Engineer: The target is a KilA-N domain-containing protein from Bacteroidota, and the site is a helical stretch with neighbouring loops and strands. The binder is a nanobody, numbered sequentially along its chain rather than by an antibody scheme.

Target sequence: MQTENLTAVMQFHGKNIAFQEIEGKMMVNATQMAKSFNQQPIQWLRTDQAQALIQTVTKVHKCSLDDLQVVKRGGTNPGTWFQEDIALFFAQWLSPEFYLACNTKLKELVTMQALSLPEKHGVLPIVHKGKPIYPYMEVMRALGGSVKSSATSRKRKNPEHFIKVFGRNFITSHYFDLLKGYYDYKKTSNQLSLSL

Starting nanobody: QVQLQESGGGLVQAGGSLRLSCTTSGRTSSIYIISWFRQAPGEEREFVGAIFGEGGSTYYADSVKGRFTISRDNAKNTFYLQMNSLKTEDTAVYYCAARPPSGYGLGLASLGYWGQGTQVTVSS

Structure prediction before any mutation:
Amino acid sequence: MQTENLTAVMQFHGKNIAFQEIEGKMMVNATQMAKSFNQQPIQWLRTDQAQALIQTVTKVHKCSLDDLQVVKRGGTNPGTWFQEDIALFFAQWLSPEFYLACNTKLKELVTMQALSLPEKHGVLPIVHKGKPIYPYMEVMRALGGSVKSSATSRKRKNPEHFIKVFGRNFITSHYFDLLKGYYDYKKTSNQLSLSL
Amino acid sequence: QVQLQESGGGLVQAGGSLRLSCTTSGRTSSIYIISWFRQAPGEEREFVGAIFGEGGSTYYADSVKGRFTISRDNAKNTFYLQMNSLKTEDTAVYYCAARPPSGYGLGLASLGYWGQGTQVTVSS
């Protein structure tokens, strides 16, 4: 039988805890987390604190419960899976030692996910919702474009390709490829204009 | 603030082994991760593997898993990339890079310190 493609397994007090990227989100098997403590995820989920947290996260991030938890009934790692941020709150409820272990593992996995993404033309991406995004100013520098030019106009024309993170503009991998094509074309043809 | 120096590159036959060194100096207490990258002619830089300071966890690209091993010697402020079962496609300039402890989910926010690279050539 084909097994699930796990991102990692962490051992804690002799128990395996599975980590998996599911639909671009890092998920942690909360049923496995709880076993080391003779607990179940539902015991935490019933608390007012967990309910308030989930409600806040869904409202603030405009996401659904399915983005934050998934229940798997079969396969090699069945149980309740929590999105990484929710998993850290659950780990803290279980024990401070476990929180530290989970947090360290998650930071390593996020870092490795980012480091494993392909550099393009000397520009390193960051991860956003499971996909690489590239800093716009570094992209323009790498392509020989003006770092002062056109961000507002391009963003207005192509809003789906721009993501703002901590006040900085990033672009999708696809749009990076389009910009590369545009600058390559401009270099070889001065009569044609591409709408970008 | 952190200086990195690679060494140990050279010419090796396919199937052979080679160990690269990355000697660190300066403010080495600020190093959170040491990463190895490689770049073949005409290609983009490719992640090879990394070692984290806390716990010594190591991670590898799929193309080198089972063949390459990263380790450290704290007494010498040196990190090693042991490369076994080398293939001609492993031919590249290998770089080590250090990241300060910025640690909280940003990934590539600063691979701020790079070595000069060392050439590895694998002949058939």

Analyst: Every structure and outcome we discuss is predicted by a model, and none is measured. Each mutant is compared with the parent sequence, meaning the best design up to that point.

Engineer: What does Y59T do in CDR2?

Analyst: It scores below the parent sequence. The binder's Y59 hydrogen bonds to target K105 and E108 and lies against E108, L109 and M112. With threonine, the nanobody has no reliable placement. Threonine keeps a hydroxyl, but probably lacks the reach and broad surface of the ring.

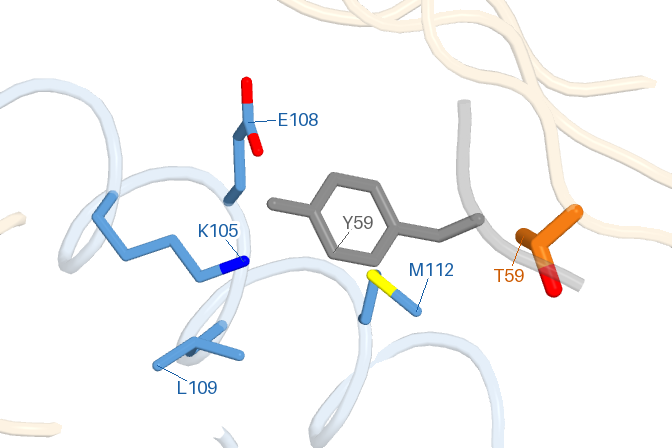
Y59T beside target K105, E108, L109 and M112, with the old side chain gray, the new one orange and target residues blue. These views use one predicted model apiece and draw its polar contacts as dashes; some don't hold up in repeat predictions, and the text doesn't count them.

Engineer: And I33V, in CDR1?

Analyst: That scores above the parent sequence and is carried forward. Isoleucine grazes target T111 and L115, whereas valine, one carbon smaller, grazes only T111. Elsewhere, the binder's L111 gains contact with target V123. The smaller side chain may let the surfaces settle together more easily.

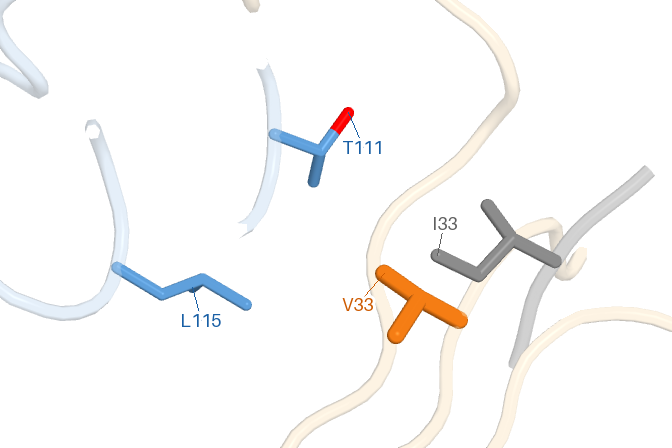
I33V with target T111 and L115.

Engineer: How about A109R in CDR3?

Analyst: It scores about level, so alanine stays. Neither side chain holds a steady contact with the target. The salt bridge to target E119 passes from binder R99 to R45, and binder L111 leaves target V123. These changes may roughly cancel.

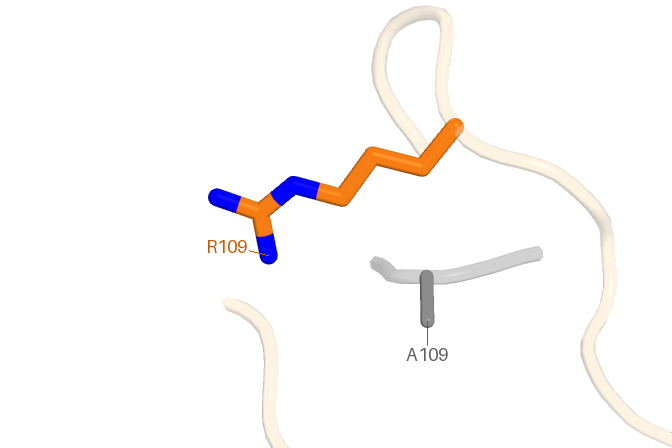
A109R, with the old binder laid onto the new pose.

Engineer: What about Y59R/L111I, across CDR2 and CDR3?

Analyst: The pair scores far below the parent sequence. Binder Y59 normally engages the target helix from K105 to M112, and binder L111 meets target V123, but this mutant has no dependable pose. Either swap, or both, could be responsible.

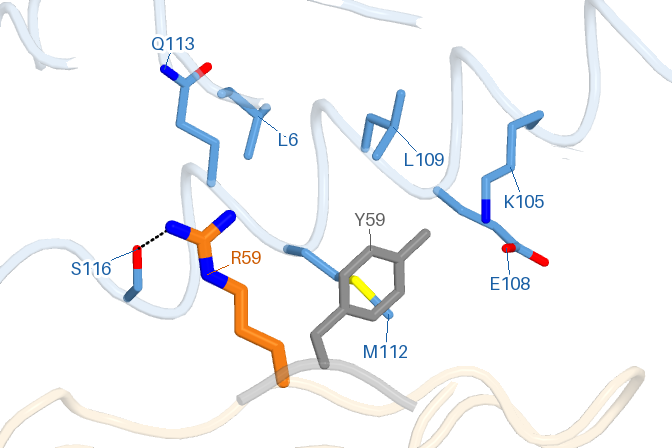
Y59R among target residues including K105, E108, L109 and M112.

Engineer: Suppose CDR3 takes R99Y.

Analyst: It scores much the same, and the parent sequence stands. Arginine's salt bridge to target E119 and contact with L124 give way to tyrosine against L115. The pose shifts: binder R45 pairs with target E119, binder E44 meets target K120 and the H121 backbone, and the contact with target V123 goes. The framework seems to compensate for the losses.

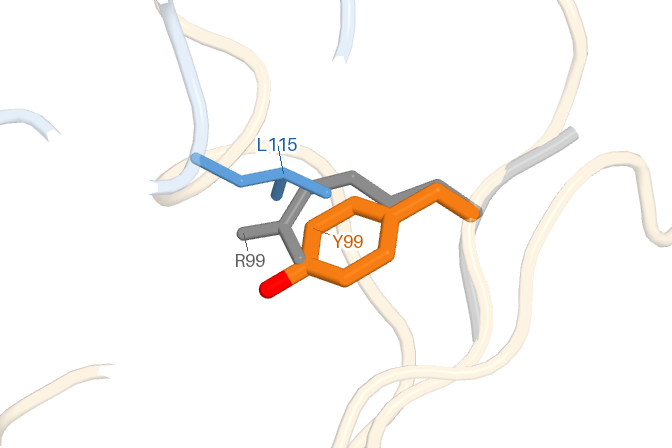
R99Y near target L115, with the old binder laid onto the new pose.

Engineer: What happens with L111Q?

Analyst: This mutant scores far below the parent sequence. The binder's leucine rests on target V123, and polar glutamine leaves the docking uncertain. A109R and R99Y shed that contact at no clear cost, so its loss is an incomplete explanation. Leucine may also support the shape of CDR3.

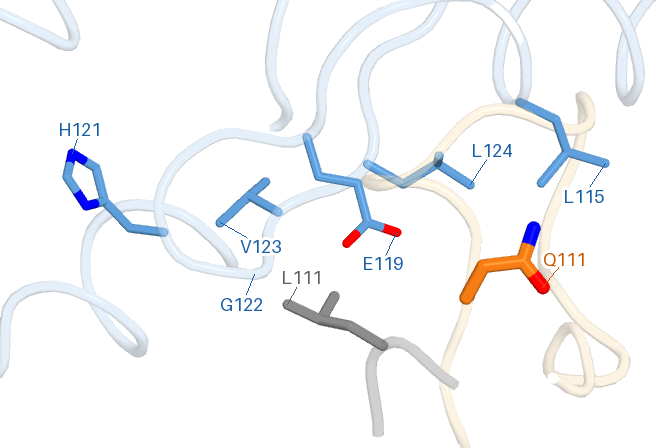
L111Q laid onto the earlier pose, near target L115, E119, V123 and L124.

Engineer: And S57K, in CDR2?

Analyst: It lands far below the parent sequence. Serine hydrogen bonds to target E108, while the lysine mutant finds no convincing placement. A positive charge might seem suited to glutamate, but lysine is probably too long for the spot where a short hydroxyl fits.

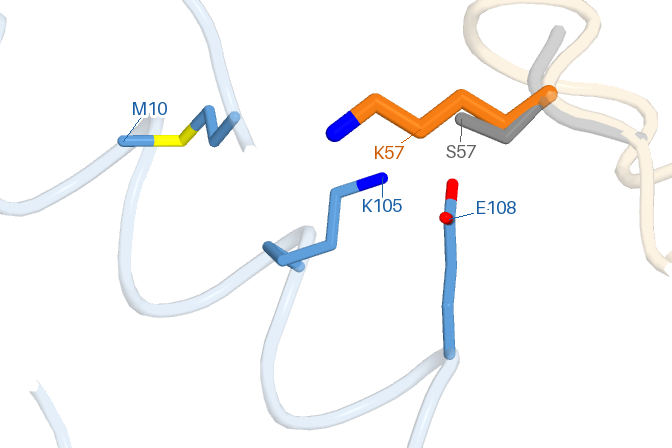
S57K laid onto the earlier pose, with target M10, K105 and E108.

Engineer: How does Y32K fare in CDR1?

Analyst: It scores below the parent sequence. Tyrosine leans on target T111, and lysine has no lasting partner. As the pose moves, binder R45 replaces R99 at target E119, and the contact with target V123 disappears. Similar rearrangements are tolerated in other mutants, which points to the missing ring as the likely cost.

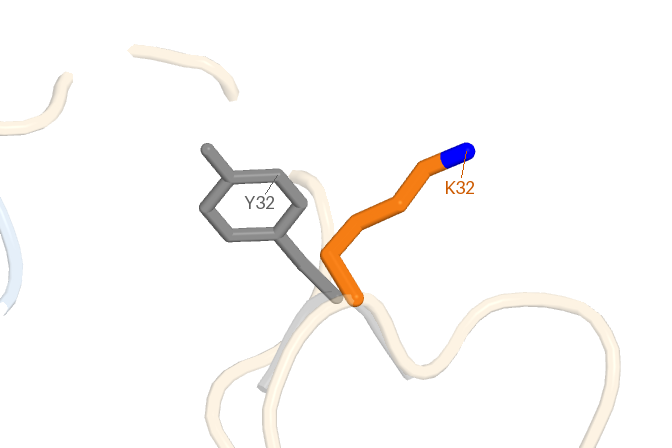
Y32K, with the old binder laid onto the new pose.

Engineer: What about Y59R/R99Q?

Analyst: Together they score far below the parent sequence, with no trustworthy pose. The binder gives up both the tyrosine on the target helix and the arginine paired with target E119. Every mutant lacking Y59 fares poorly, so that swap is suspect, though its share here cannot be separated.

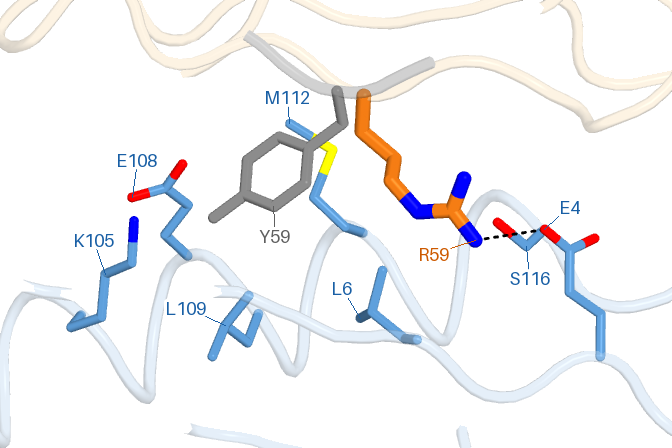
Y59R with nearby target residues including K105, E108, L109 and M112.

Engineer: What does L111H give?

Analyst: A score far below the parent sequence. Where leucine touches target V123, histidine leaves the complex without a settled arrangement. Taken with glutamine, this suggests that the position tolerates polar side chains poorly.

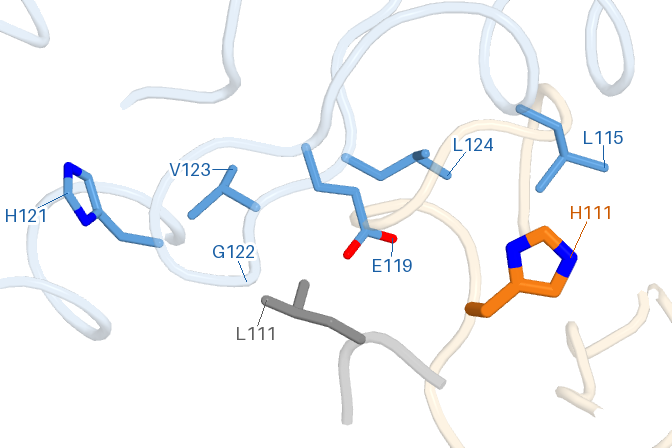
L111H laid onto the earlier pose, near target L115, E119, V123 and L124.

Engineer: And F52Y, in CDR2?

Analyst: That scores far below the parent sequence. Phenylalanine presses against target E108, T111 and M112, and adding just a hydroxyl leaves no reliable pose. There may be no room for that oxygen, or no hydrogen bond partner to offset burying it.

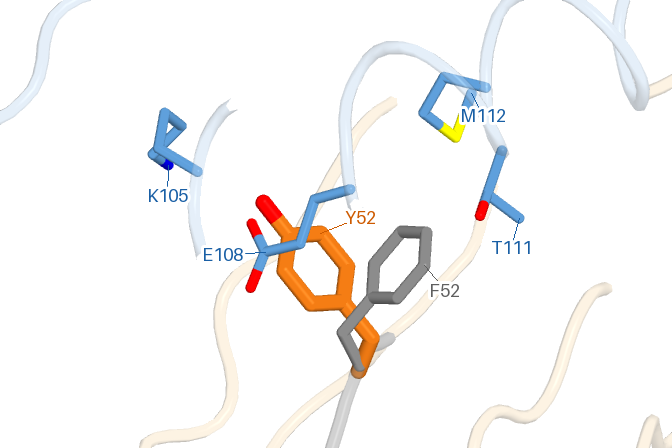
F52Y laid onto the earlier pose, with target K105, E108, T111 and M112.

Engineer: What happens with the combination R99Y/A109R?

Analyst: It scores above the parent sequence, and both swaps are kept. In a shifted pose, binder Y99 lies on target L115, while R109 takes over R99's salt bridge to target E119 and contact with L124. Binder E44 gains target K120 and the H121 backbone, binder F47 reaches target S116, and the V123 contact is lost. Neither swap helps alone, so plausibly removing one arginine frees a place for the other.

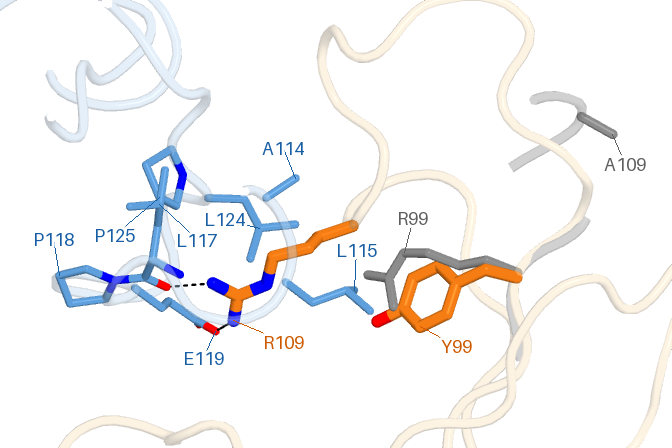
R99Y/A109R near target L115, E119 and L124, with the old binder laid onto the new pose.

Engineer: From there, how does F52Q/Y104V do?

Analyst: It scores far below the new parent sequence and cannot be placed with confidence. Binder F52 loses the ring that covers target E108, T111 and M112, and Y104 in CDR3 loses the ring that meets target F166. Lost aromatic packing is a reasonable explanation, but neither swap is isolated.

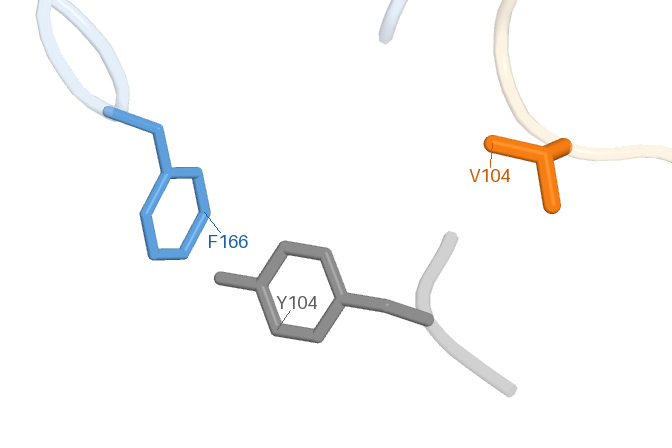
Y104V laid onto the earlier pose, beside target F166.

Engineer: What about R109T?

Analyst: Threonine scores below the parent sequence. The binder's arginine pairs with target E119 and lies along L124, whereas threonine only brushes L124, and the pose shifts. A short, neutral side chain apparently cannot do both jobs.

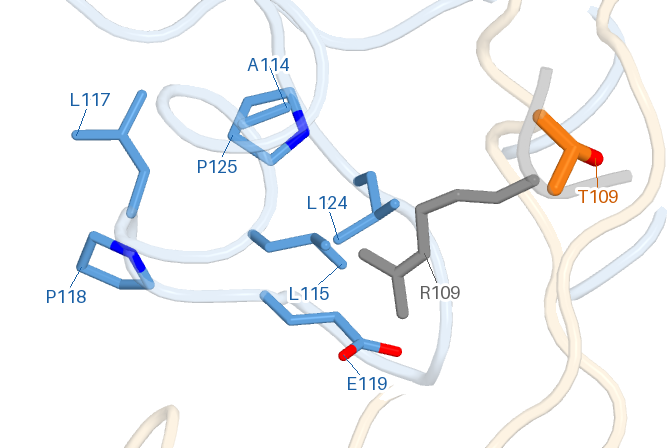
R109T with target residues including A114, E119 and L124.

Engineer: And R109N?

Analyst: It also scores below the parent sequence, so arginine stays. Asparagine retains the packing against target L124 but has no salt bridge to E119. That suggests packing alone is insufficient, and that arginine's charge or reach matters.

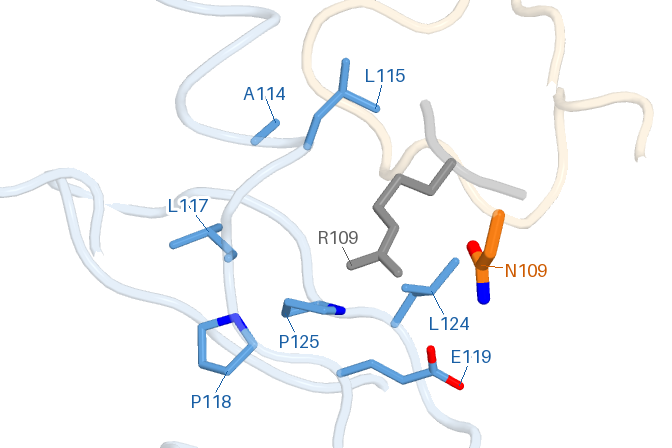
R109N with target residues including A114, E119 and L124.

Engineer: What does V33W do in CDR1?

Analyst: The score falls far below that of the parent sequence. Valine by now sits against target L115, while tryptophan meets T111 instead. Binder Y32 loses target T111 and binder Y99 loses target L115, although binder Y104 gains target K107. The bulky ring probably crowds its neighbours, consistent with valine also outscoring isoleucine.

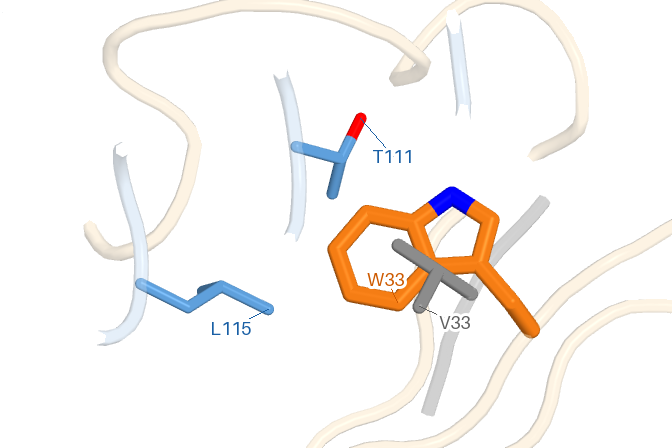
V33W with target T111 and L115.

Engineer: How about G107Y in CDR3?

Analyst: This scores above the parent sequence and is kept. Glycine makes no consistent contact, whereas tyrosine rests on target I126. Binder R109 also gains a hydrogen bond to the backbone of target A114. The ring likely extends the interface over a hydrophobic patch on the strands.

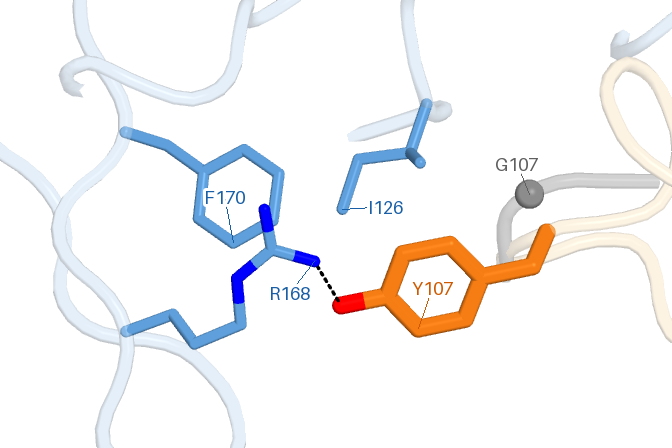
G107Y with target I126, R168 and F170.

Engineer: Which design is best overall?

Analyst: The one carrying I33V/R99Y/G107Y/A109R. It scores far above the start, and its predicted interface is moderately confident.

Final nanobody: QVQLQESGGGLVQAGGSLRLSCTTSGRTSSIYVISWFRQAPGEEREFVGAIFGEGGSTYYADSVKGRFTISRDNAKNTFYLQMNSLKTEDTAVYYCAAYPPSGYGLYLRSLGYWGQGTQVTVSS

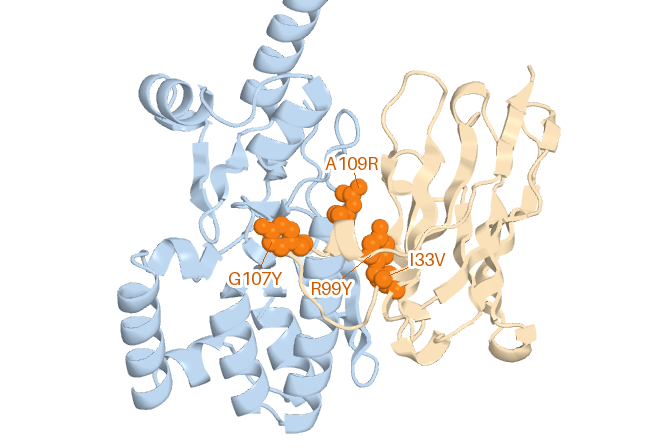
The whole final complex, with the target pale blue, the binder pale orange and side chains that differ from the start as orange spheres.

Engineer: So what does this target want from a binder?

Analyst: The predictions favor aromatic and hydrophobic cover along its helix. In CDR2, that means F52 and Y59 around target M112, with the hydroxyls of Y59 and S57 bonding to target E108. Binder Y32 covers target T111, while a small V33 joins F47, Y99 and L108 around target L115. Toward the strands, they favor a ring at binder position 107 against target I126.

Alongside Y99, they also favor arginine at binder position 109. In the final model it lies on target L124 and bonds to the backbone of A114 and L117, while the binder's framework supplies R45 for the salt bridge to target E119 and E44 for hydrogen bonds to target H121.

On the binder, the predictions argue against bulk at 33, lysine at 32 or 57, an added hydroxyl at 52, loss of the tyrosine at 59, short neutral replacements for R109, and polar replacements for L111.